# Mutating a minibinder against a DUF4268 domain-containing protein

Our target was a DUF4268 domain-containing protein from Flavobacteriales: MFSKDEKKQFNSDFWNSFGLYMKKYNNRYGRLRWVNYRSNVKDIFFRLSMTPKEAIFSIEIQHNDDDIRELFYEQFLQLKTVLESSIGNDVVWEQVSFNQYDSPVSKISVHISDVSIYNKDDWKKTFQFYEKRMVGLHEFWEEFKEVFKQLED

We started from this minibinder: MSLEEAFRRFVEEKADLFYSVYRKLAEAAGKPVPEKSLSDPEERRRFVDKIVEQFRKLQEENEEYFRRLRRRGLTKRDMQRLLIRILRELAEE

Modelled complex:
């Protein structure tokens, strides 16, 4: 079993290693914040999660107003074919989901099971999973972010 | 201003953005992808005219919905929702 300090070290090492893994894209895309990729559209978040059980890539739509959140979710849904061609198969679309505070969110996600942040043998497979999604997401977002930005008004 | 005039103005103002969207939708659908840009004014006019024609068809097919829009006014969000739907349908033909 790992101590609290060892668990923190695994987390730090994992995300630092993923950041280094993605440096191969610097010449193509410039220096991007792959670990903390900002959408620059209010209440749209791109998240990477690595746990003892699974890895998740997600697009989270967190507007407090139900109608606004639905509007943004519908916009992603109209672009579903392009989004899925960019970020891959097995995408889960959740118009209504809930966070830990029982607040509604909309979520679009892909995951892999049976990987652990505490098993370094799983890290390369997980980096490849994130790489596919984040490169695809970047290309999608560069084409479509202005479409979503216009909906903020 | 009429719904059609408002919609045409919206499309014209953002034609380059939405042409890029249209090209991506066509590519994702496995359909022929049009040329990269609308630098030719004739090509730009044809793109806008094609979209406005589809808007007219939507009005004919959805008379009650558009009657309500005429009463309350067409918002920017309404126009973008309709435009992206039109582009998706055109690209997937």
């Amino acid at each position: 079993m790992f101590s609290k300090d060892e668990k923190k070290q695994f987390n730090s090492d994992f995300w630092n290693s993923f950041g280094l893994y993605m440096k191969k894209y610097n010449n193509r895309y410039g220096r991007l914040r792959w670990v903390n990729y900002r959408s620059n559209v209010k209440d749209i978040f791109f998240r990477l999660s690595m746990t003892p059980k699974e890895a998740i890539f997600s697009i989270e739509i967190q507007h407090n107003d139900d109608d606004i959140r639905e509007l943004f979710y519908e916009q992603f849904l109209q672009l579903k074919t392009v989004l899925e061609s960019s970020i891959g198969n097995d995408v889960v679309w959740e118009q209504v989901s809930f966070n830990q505070y029982d607040s509604p969110v909309s979520k679009i996600s892909v995951h892999i099971s049976d990987v652990s942040i505490y098993n370094k043998d799983d890290w390369k497979k997980t980096f490849q999973f994130y790489e596919k999604r984040m490169v695809g997401l970047h290309e999608f977002w560069e084409e479509f972010k202005e479409v979503f930005k216009q909906l903020e008004d | 201003m009429s719904l059609e005039e408002a919609f045409r103005r919206f499309v014209e103002e953002k034609a380059d953005l939405f042409y890029s969207v249209y090209r991506k939708l066509a590519e994702a659908a496995g359909k022929p992808v049009p040329e990269k840009s609308l630098s030719d004014p004739e090509e730009r006019r044809r793109f806008v005219d094609k979209i406005v024609e589809q808007f007219r068809k939507l009005q004919e097919e959805n008379e009650e919905y558009f009657r309500r829009l005429r009463r309350r006014g067409l918002t920017k969000r309404d126009m973008q929702r309709l435009l992206i739907r039109i582009l998706r349908e055109l690209a997937e033909e």

Every structure and binding outcome here came from prediction, and nothing was measured.

## F18K, R77I and Q80L

In the starting binder, Phe18 grazed target Val147 and Gln150, Arg77 lay against target Leu71 and Leu151, and Gln80 hydrogen-bonded to target Gln75 and Gln150. The predicted change in binding for F18K, R77I and Q80L was a large decrease. The variant could not be placed reliably, perhaps partly because isoleucine and leucine side chains cannot hydrogen-bond. The starting design remained our parent.

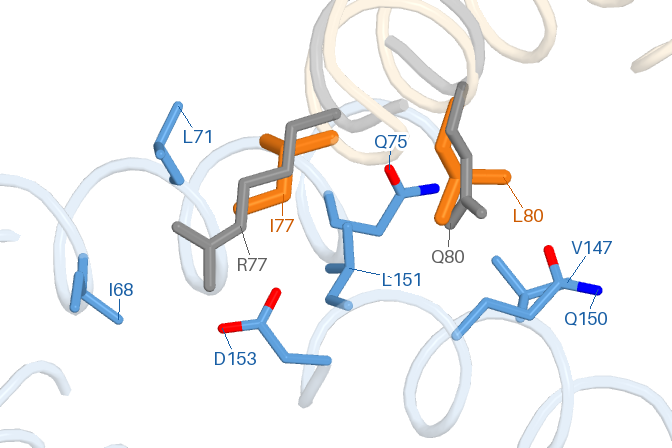
Q80L and R77I near target Leu71, Gln75, Gln150 and Leu151, with old side chains gray, new ones orange and target residues blue. Here and below, any dashes link polar atoms that lie close in one sampled model; only those that persist from model to model count as bonds in the text.

## V21G, E53A and Q80V

Binder Val21 rested on target Phe144, Glu53 had no steady partner, and Gln80 made those hydrogen bonds. Of the two, the parent and the V21G, E53A, Q80V variant, the better predicted binder was the variant, which became our new parent.

The Gly21 backbone now hydrogen-bonded to target Glu143, and Val80 nestled against target Gln150 and Leu151. Binder Phe18 and Ile84 also settled onto target Val147. Smaller side chains may have let the helices seat more closely, though no mutation could be credited alone.

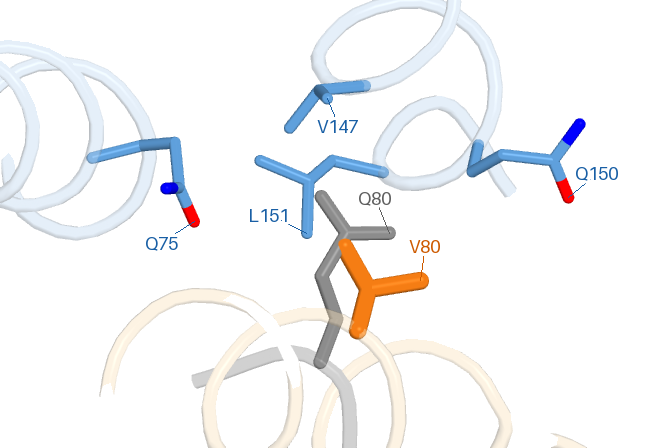
Q80V with target Gln75, Val147, Gln150 and Leu151.

## K24R, R77L and E92D

Binder Lys24 lay across target Glu143 and Phe144, Arg77 hydrogen-bonded to the backbone of target Leu151, and Glu92 brushed target Thr81. Now, when it came to K24R, R77L and E92D, predicted binding got much worse, and no dependable complex emerged. Only R77L removed a charge, making it a suspect, but an unproven one.

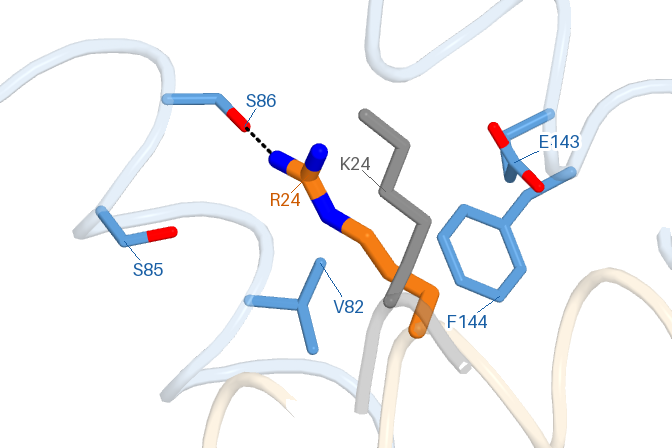
K24R near target Val82, Glu143 and Phe144.

## K24W, K76L and R88L

Here Lys24 changed along with binder Lys76, which formed a salt bridge with target Asp153, and Arg88, which hydrogen-bonded to target Gln78. For K24W, K76L and R88L, the computed result was a steep drop in binding. The binder's position became uncertain. Trading three positive side chains for hydrophobic ones plausibly suited this acidic surface poorly.

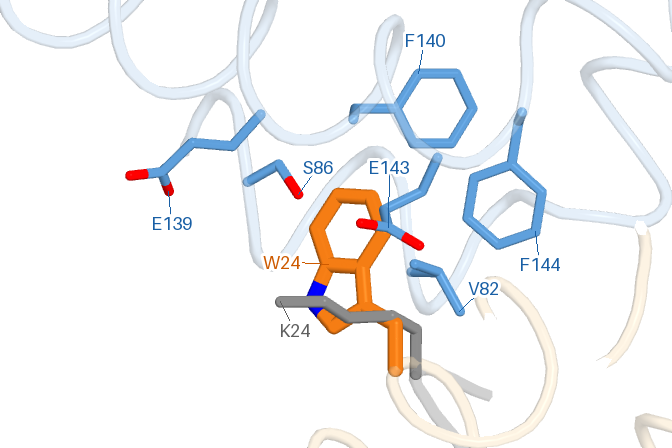
K24W near target Phe140, Glu143 and Phe144.

## S20R

Binder Ser20, on the first helix, hydrogen-bonded to target Glu143. Between the parent and the S20R variant, the better predicted binder was the parent. Arg20 made a salt bridge with that glutamate, while the backbone bond from binder Gly21 disappeared. An exposed salt bridge may not have repaid the cost of pinning down a long, flexible side chain.

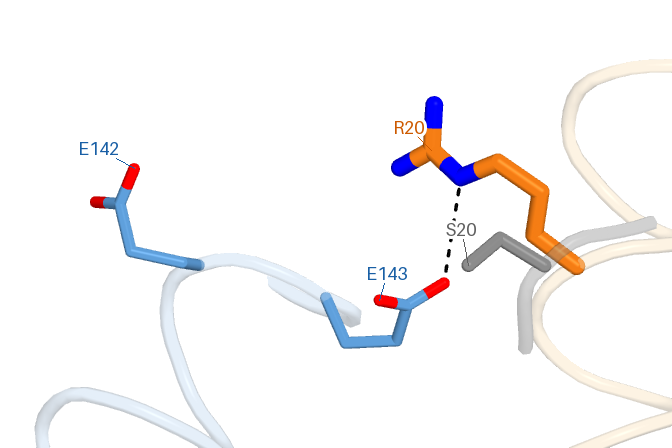
S20R beside target Glu142 and Glu143.

## S20R, K76T and E92K

In the parent, Ser20 held target Glu143, Lys76 engaged target Gln150 and Asp153, and Glu92 skimmed target Thr81. When it came to S20R, K76T and E92K, modelled binding got far worse, leaving no trustworthy contacts to inspect. Since S20R alone had cost less, the other mutations probably added damage, perhaps by removing the Lys76 salt bridge.

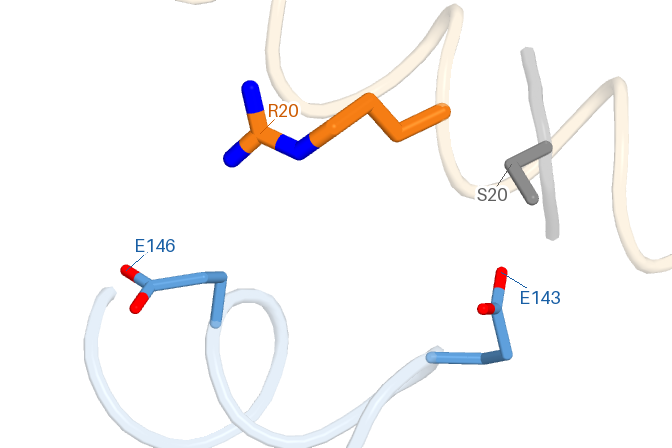
S20R with target Glu143 and Glu146.

## L17N, R77W and V80M

Binder Leu17 leaned on target Glu146, while Arg77 and Val80 both met target Leu151. The predicted effect of L17N, R77W and V80M was a large loss of binding. No convincing arrangement was found, so crowding by tryptophan and methionine around that target leucine was only a guess.

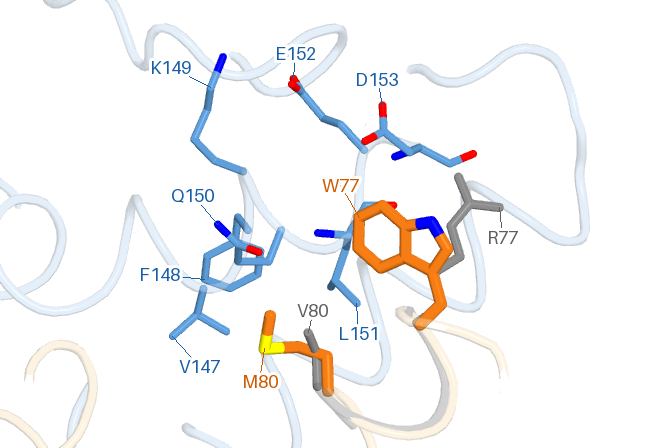
R77W and V80M laid onto the parent's pose, near target Val147, Gln150, Leu151 and Asp153.

## K24A, L82R and R85A

Recall that binder Lys24 covered target Glu143 and Phe144. Binder Leu82 had no lasting contact, and Arg85 just reached target Gln78. Of the parent and the K24A, L82R, R85A variant, the parent was expected to bind better. Yet Ala24 kept both partners, Arg82 found none, and Ala85 remained marginal. The contacts did not explain this loss.

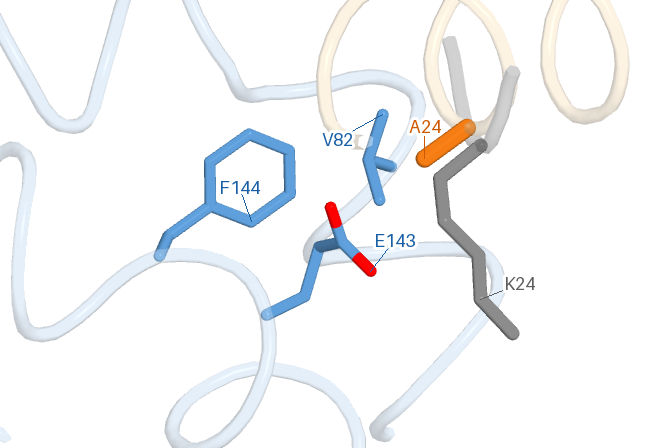
K24A with target Val82, Glu143 and Phe144.

## R77E, I84W and R85K

Along the binder's fourth helix, Arg77 held target Leu151, Ile84 sat among target Gln75, Leu79 and Val147, and Arg85 grazed target Gln78. With R77E, I84W and R85K, predicted binding got much weaker, with no reliable placement. Glutamate may have been repelled by target Glu152 and Asp153, and tryptophan may have overfilled the isoleucine's space.

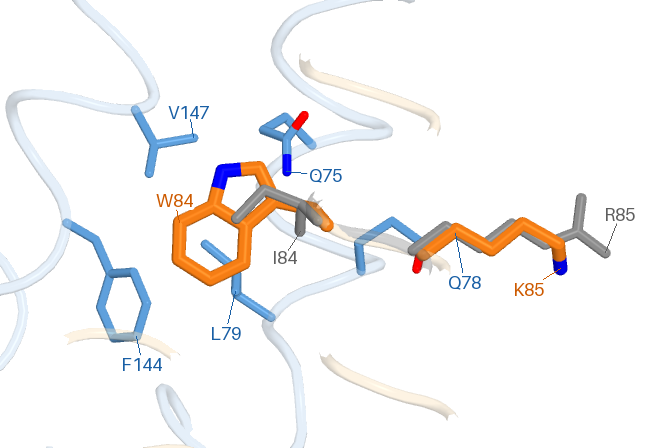
I84W and R85K superimposed on the parent's pose, near target Gln75, Gln78, Leu79 and Val147.

## K14N, L25F and R77S

Binder Lys14 hydrogen-bonded to target Gln150, Leu25 touched target Val82, and Arg77 spanned target Leu71 and Leu151. The computed change for K14N, L25F and R77S was a sharp fall in binding. Phe25 added contact with target Leu79, but Asn14 and Ser77 hardly reached the old partners. Both replacements could hydrogen-bond in principle, so length was probably what they lacked.

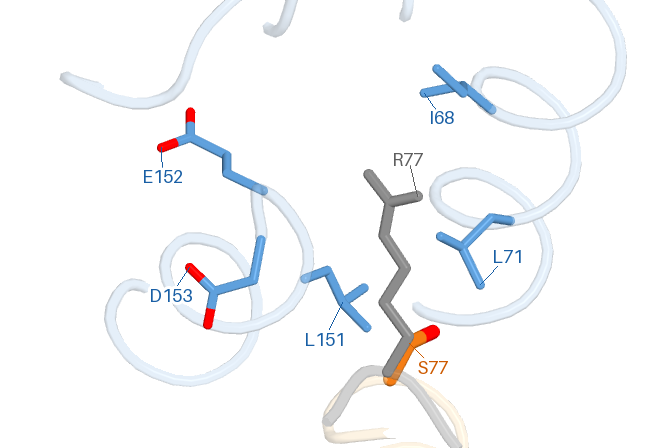
R77S near target Leu71, Leu151 and Asp153.

## F18W, K24G and R81V

Binder Phe18 rested on target Val147, Lys24 on target Glu143 and Phe144, and Arg81 paired with target Glu74. Between the parent and the F18W, K24G, R81V variant, the better predicted binder was the parent, by far. All three new residues made only glancing contact. New salt bridges elsewhere apparently could not make up for the lost packing.

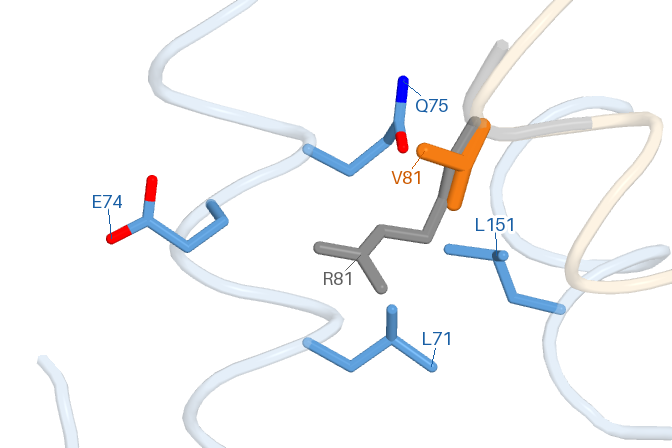
R81V with target Leu71, Glu74, Gln75 and Leu151.

## S20T, K24E and R85L

Binder Ser20 and Lys24 shared target Glu143, while Arg85 lightly touched target Gln78. Now, with S20T, K24E and R85L, expected binding got far worse. The complex was too uncertain to read, but putting a negative charge beside that target glutamate was a plausible contributor.

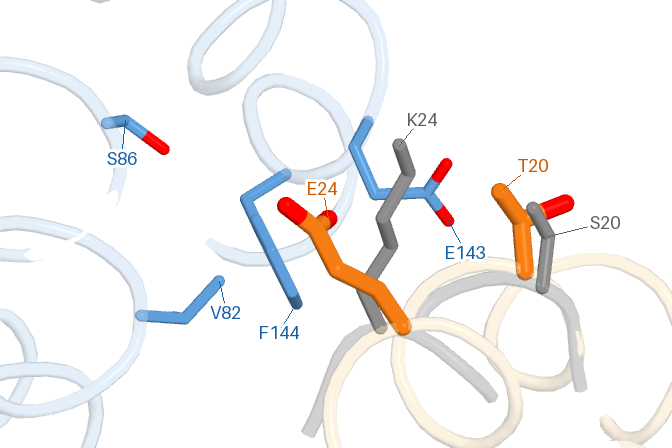
K24E and S20T laid onto the parent's pose, near target Glu143 and Phe144.

## L17K, F18Y and K24L

On the binder's first helix, Leu17 met target Glu146, Phe18 met target Val147, and Lys24 met target Glu143 and Phe144. The prediction for L17K, F18Y and K24L was a large decrease in binding. Tyr18 gained a hydrogen bond to target Gln150, but Lys17 made only faint contact and Leu24 missed target Phe144. Those losses may have outweighed the gain.

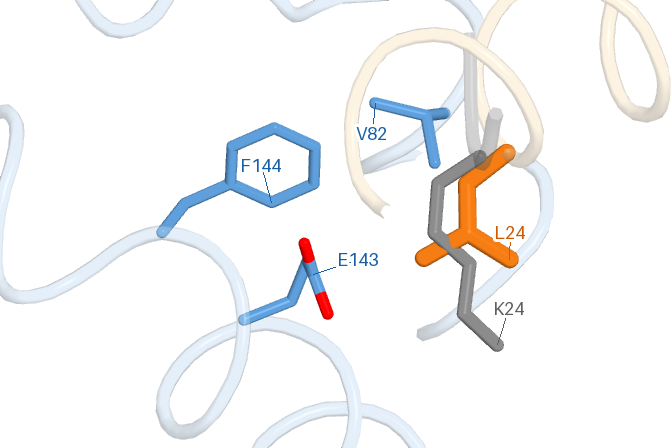
K24L near target Val82, Glu143 and Phe144.

## F18Y

What about F18Y alone, which added a hydroxyl to the binder ring lying on target Val147? Of the two, parent and variant, the better predicted binder was the variant, and it became the parent.

Tyr18 kept that packing and hydrogen-bonded to target Gln150, while binder Lys76 gave up its own bond there. Tyrosine seemed to suit a spot where a hydrophobic side chain neighbored an amide. This also pointed to L17K, K24L or both as the previous variant's trouble.

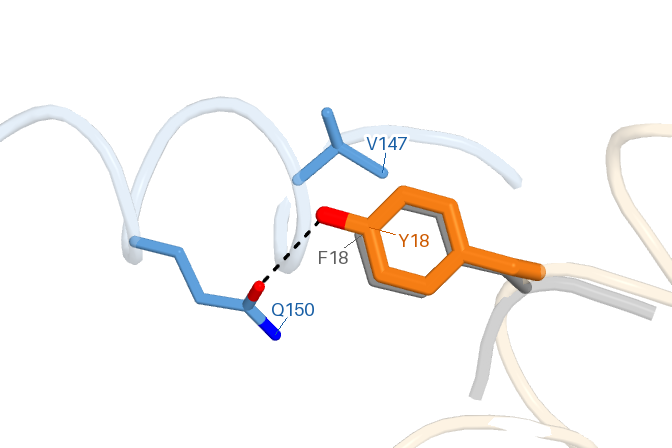
F18Y with target Val147 and Gln150.

## F10Y

Binder Phe10 only brushed target Gln150. When it came to F10Y, predicted binding got worse. Tyr10 did hydrogen-bond to that glutamine, but binder Tyr18 lost its bond. The two tyrosines appeared to compete for one partner, so the new bond merely displaced a useful one.

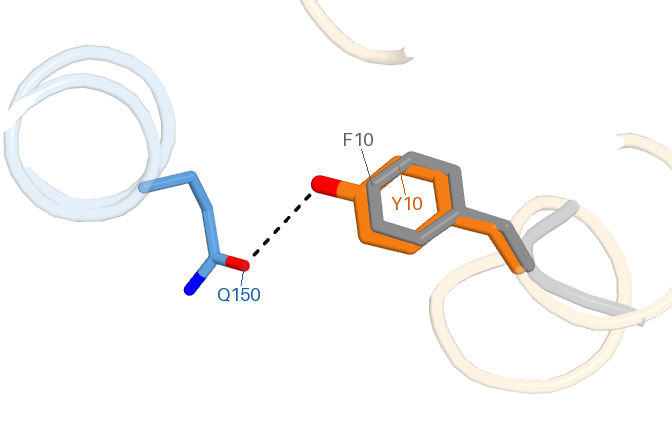
F10Y beside target Gln150.

## L69I

Leu69, on the binder's third helix, had no steady contact with the target. The computed change in binding for L69I was essentially none, and we kept the parent. Ile69 made no steady contact either, consistent with a conservative swap away from the interface.

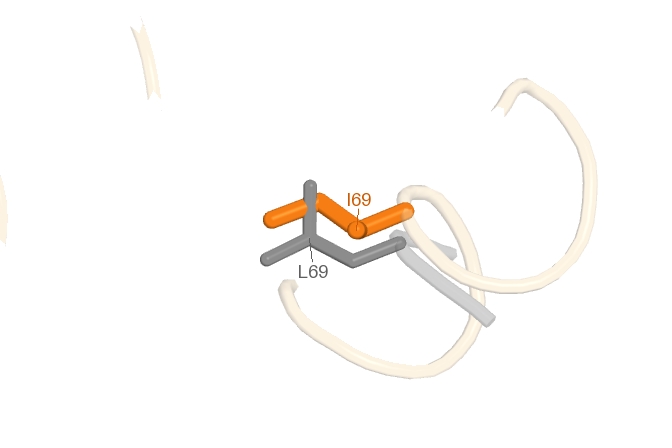
L69I, with no target residue close enough to draw.

## L25M, K76N and R81A

In this parent, Leu25 sat against target Val82, Lys76 against target Gln150, and Arg81 against target Leu71. Of the parent and the L25M, K76N, R81A variant, the parent was predicted to bind far better. The variant had no well-defined placement. Shortening two long, positive side chains may have loosened the fourth helix's hold.

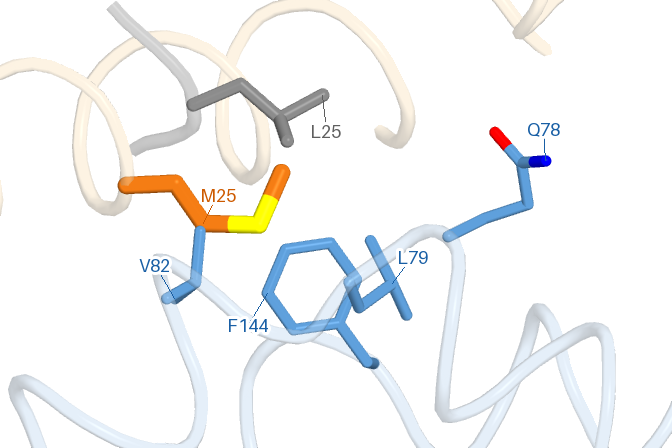
L25M superimposed on the parent's pose, near target Leu79, Val82 and Phe144.

## S20R alongside Tyr18

Binder Ser20 still hydrogen-bonded to target Glu143. Now, when it came to S20R in this parent, predicted binding got worse. Arg20 again formed the salt bridge, this time without costing binder Gly21 its backbone bond. Losing that bond therefore could not explain both results, whereas the cost of restraining arginine might.

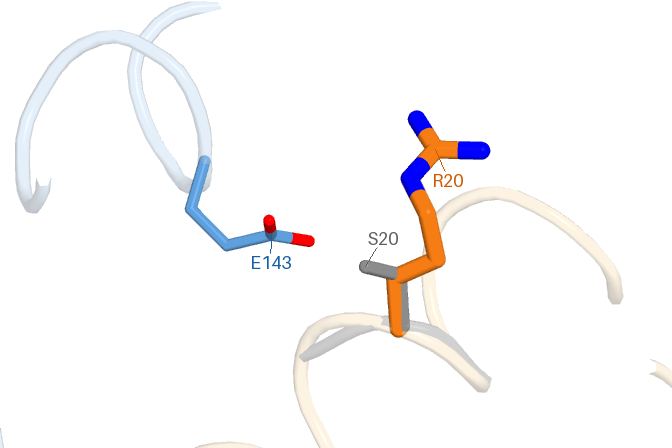
S20R beside target Glu143.

## What this target wanted from a binder

The best design carried F18Y, V21G, E53A and Q80V, and was predicted to bind far better than the start: MSLEEAFRRFVEEKADLYYSGYRKLAEAAGKPVPEKSLSDPEERRRFVDKIVAQFRKLQEENEEYFRRLRRRGLTKRDMVRLLIRILRELAEE

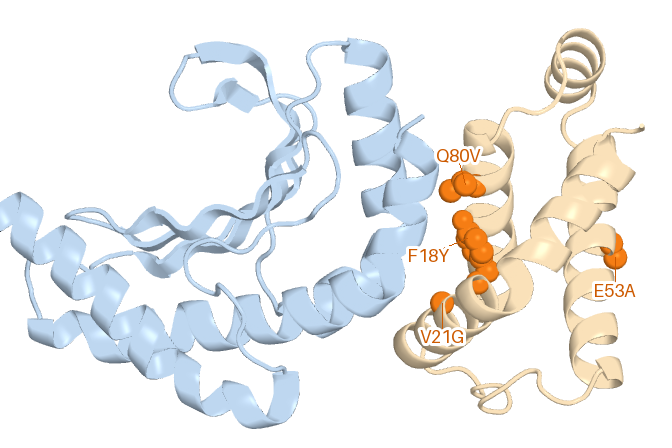
The whole final complex, with the target pale blue, the binder pale orange and side chains that differ from the start as orange spheres.

Two binder helices carried the interface. On the first, the predictions favored tyrosine at 18 for target Val147 and Gln150, and small residues at 20 and 21 hydrogen-bonding to target Glu143. They retained lysine at 24 across target Glu143 and Phe144, with aliphatic residues at 17, 25 and 28 against target Glu146, Val82 and Thr81.

On the fourth, they favored compact, branched Val80 and Ile84 against target Leu151, Leu79 and Val147. Around these stood the binder's long, positive Lys76, Arg77, Arg81 and Arg88, which supplied packing as well as charge.

Every variant that replaced binder Lys24, Lys76 or Arg77 lost predicted binding, although those mutations always came with others. The predictions also argued against arginine at 20, a competing tyrosine at 10 and, less directly, tryptophans in the interface. A new bond was no guarantee of better predicted binding, and the clearest single gain came from a side chain that added one while keeping its packing.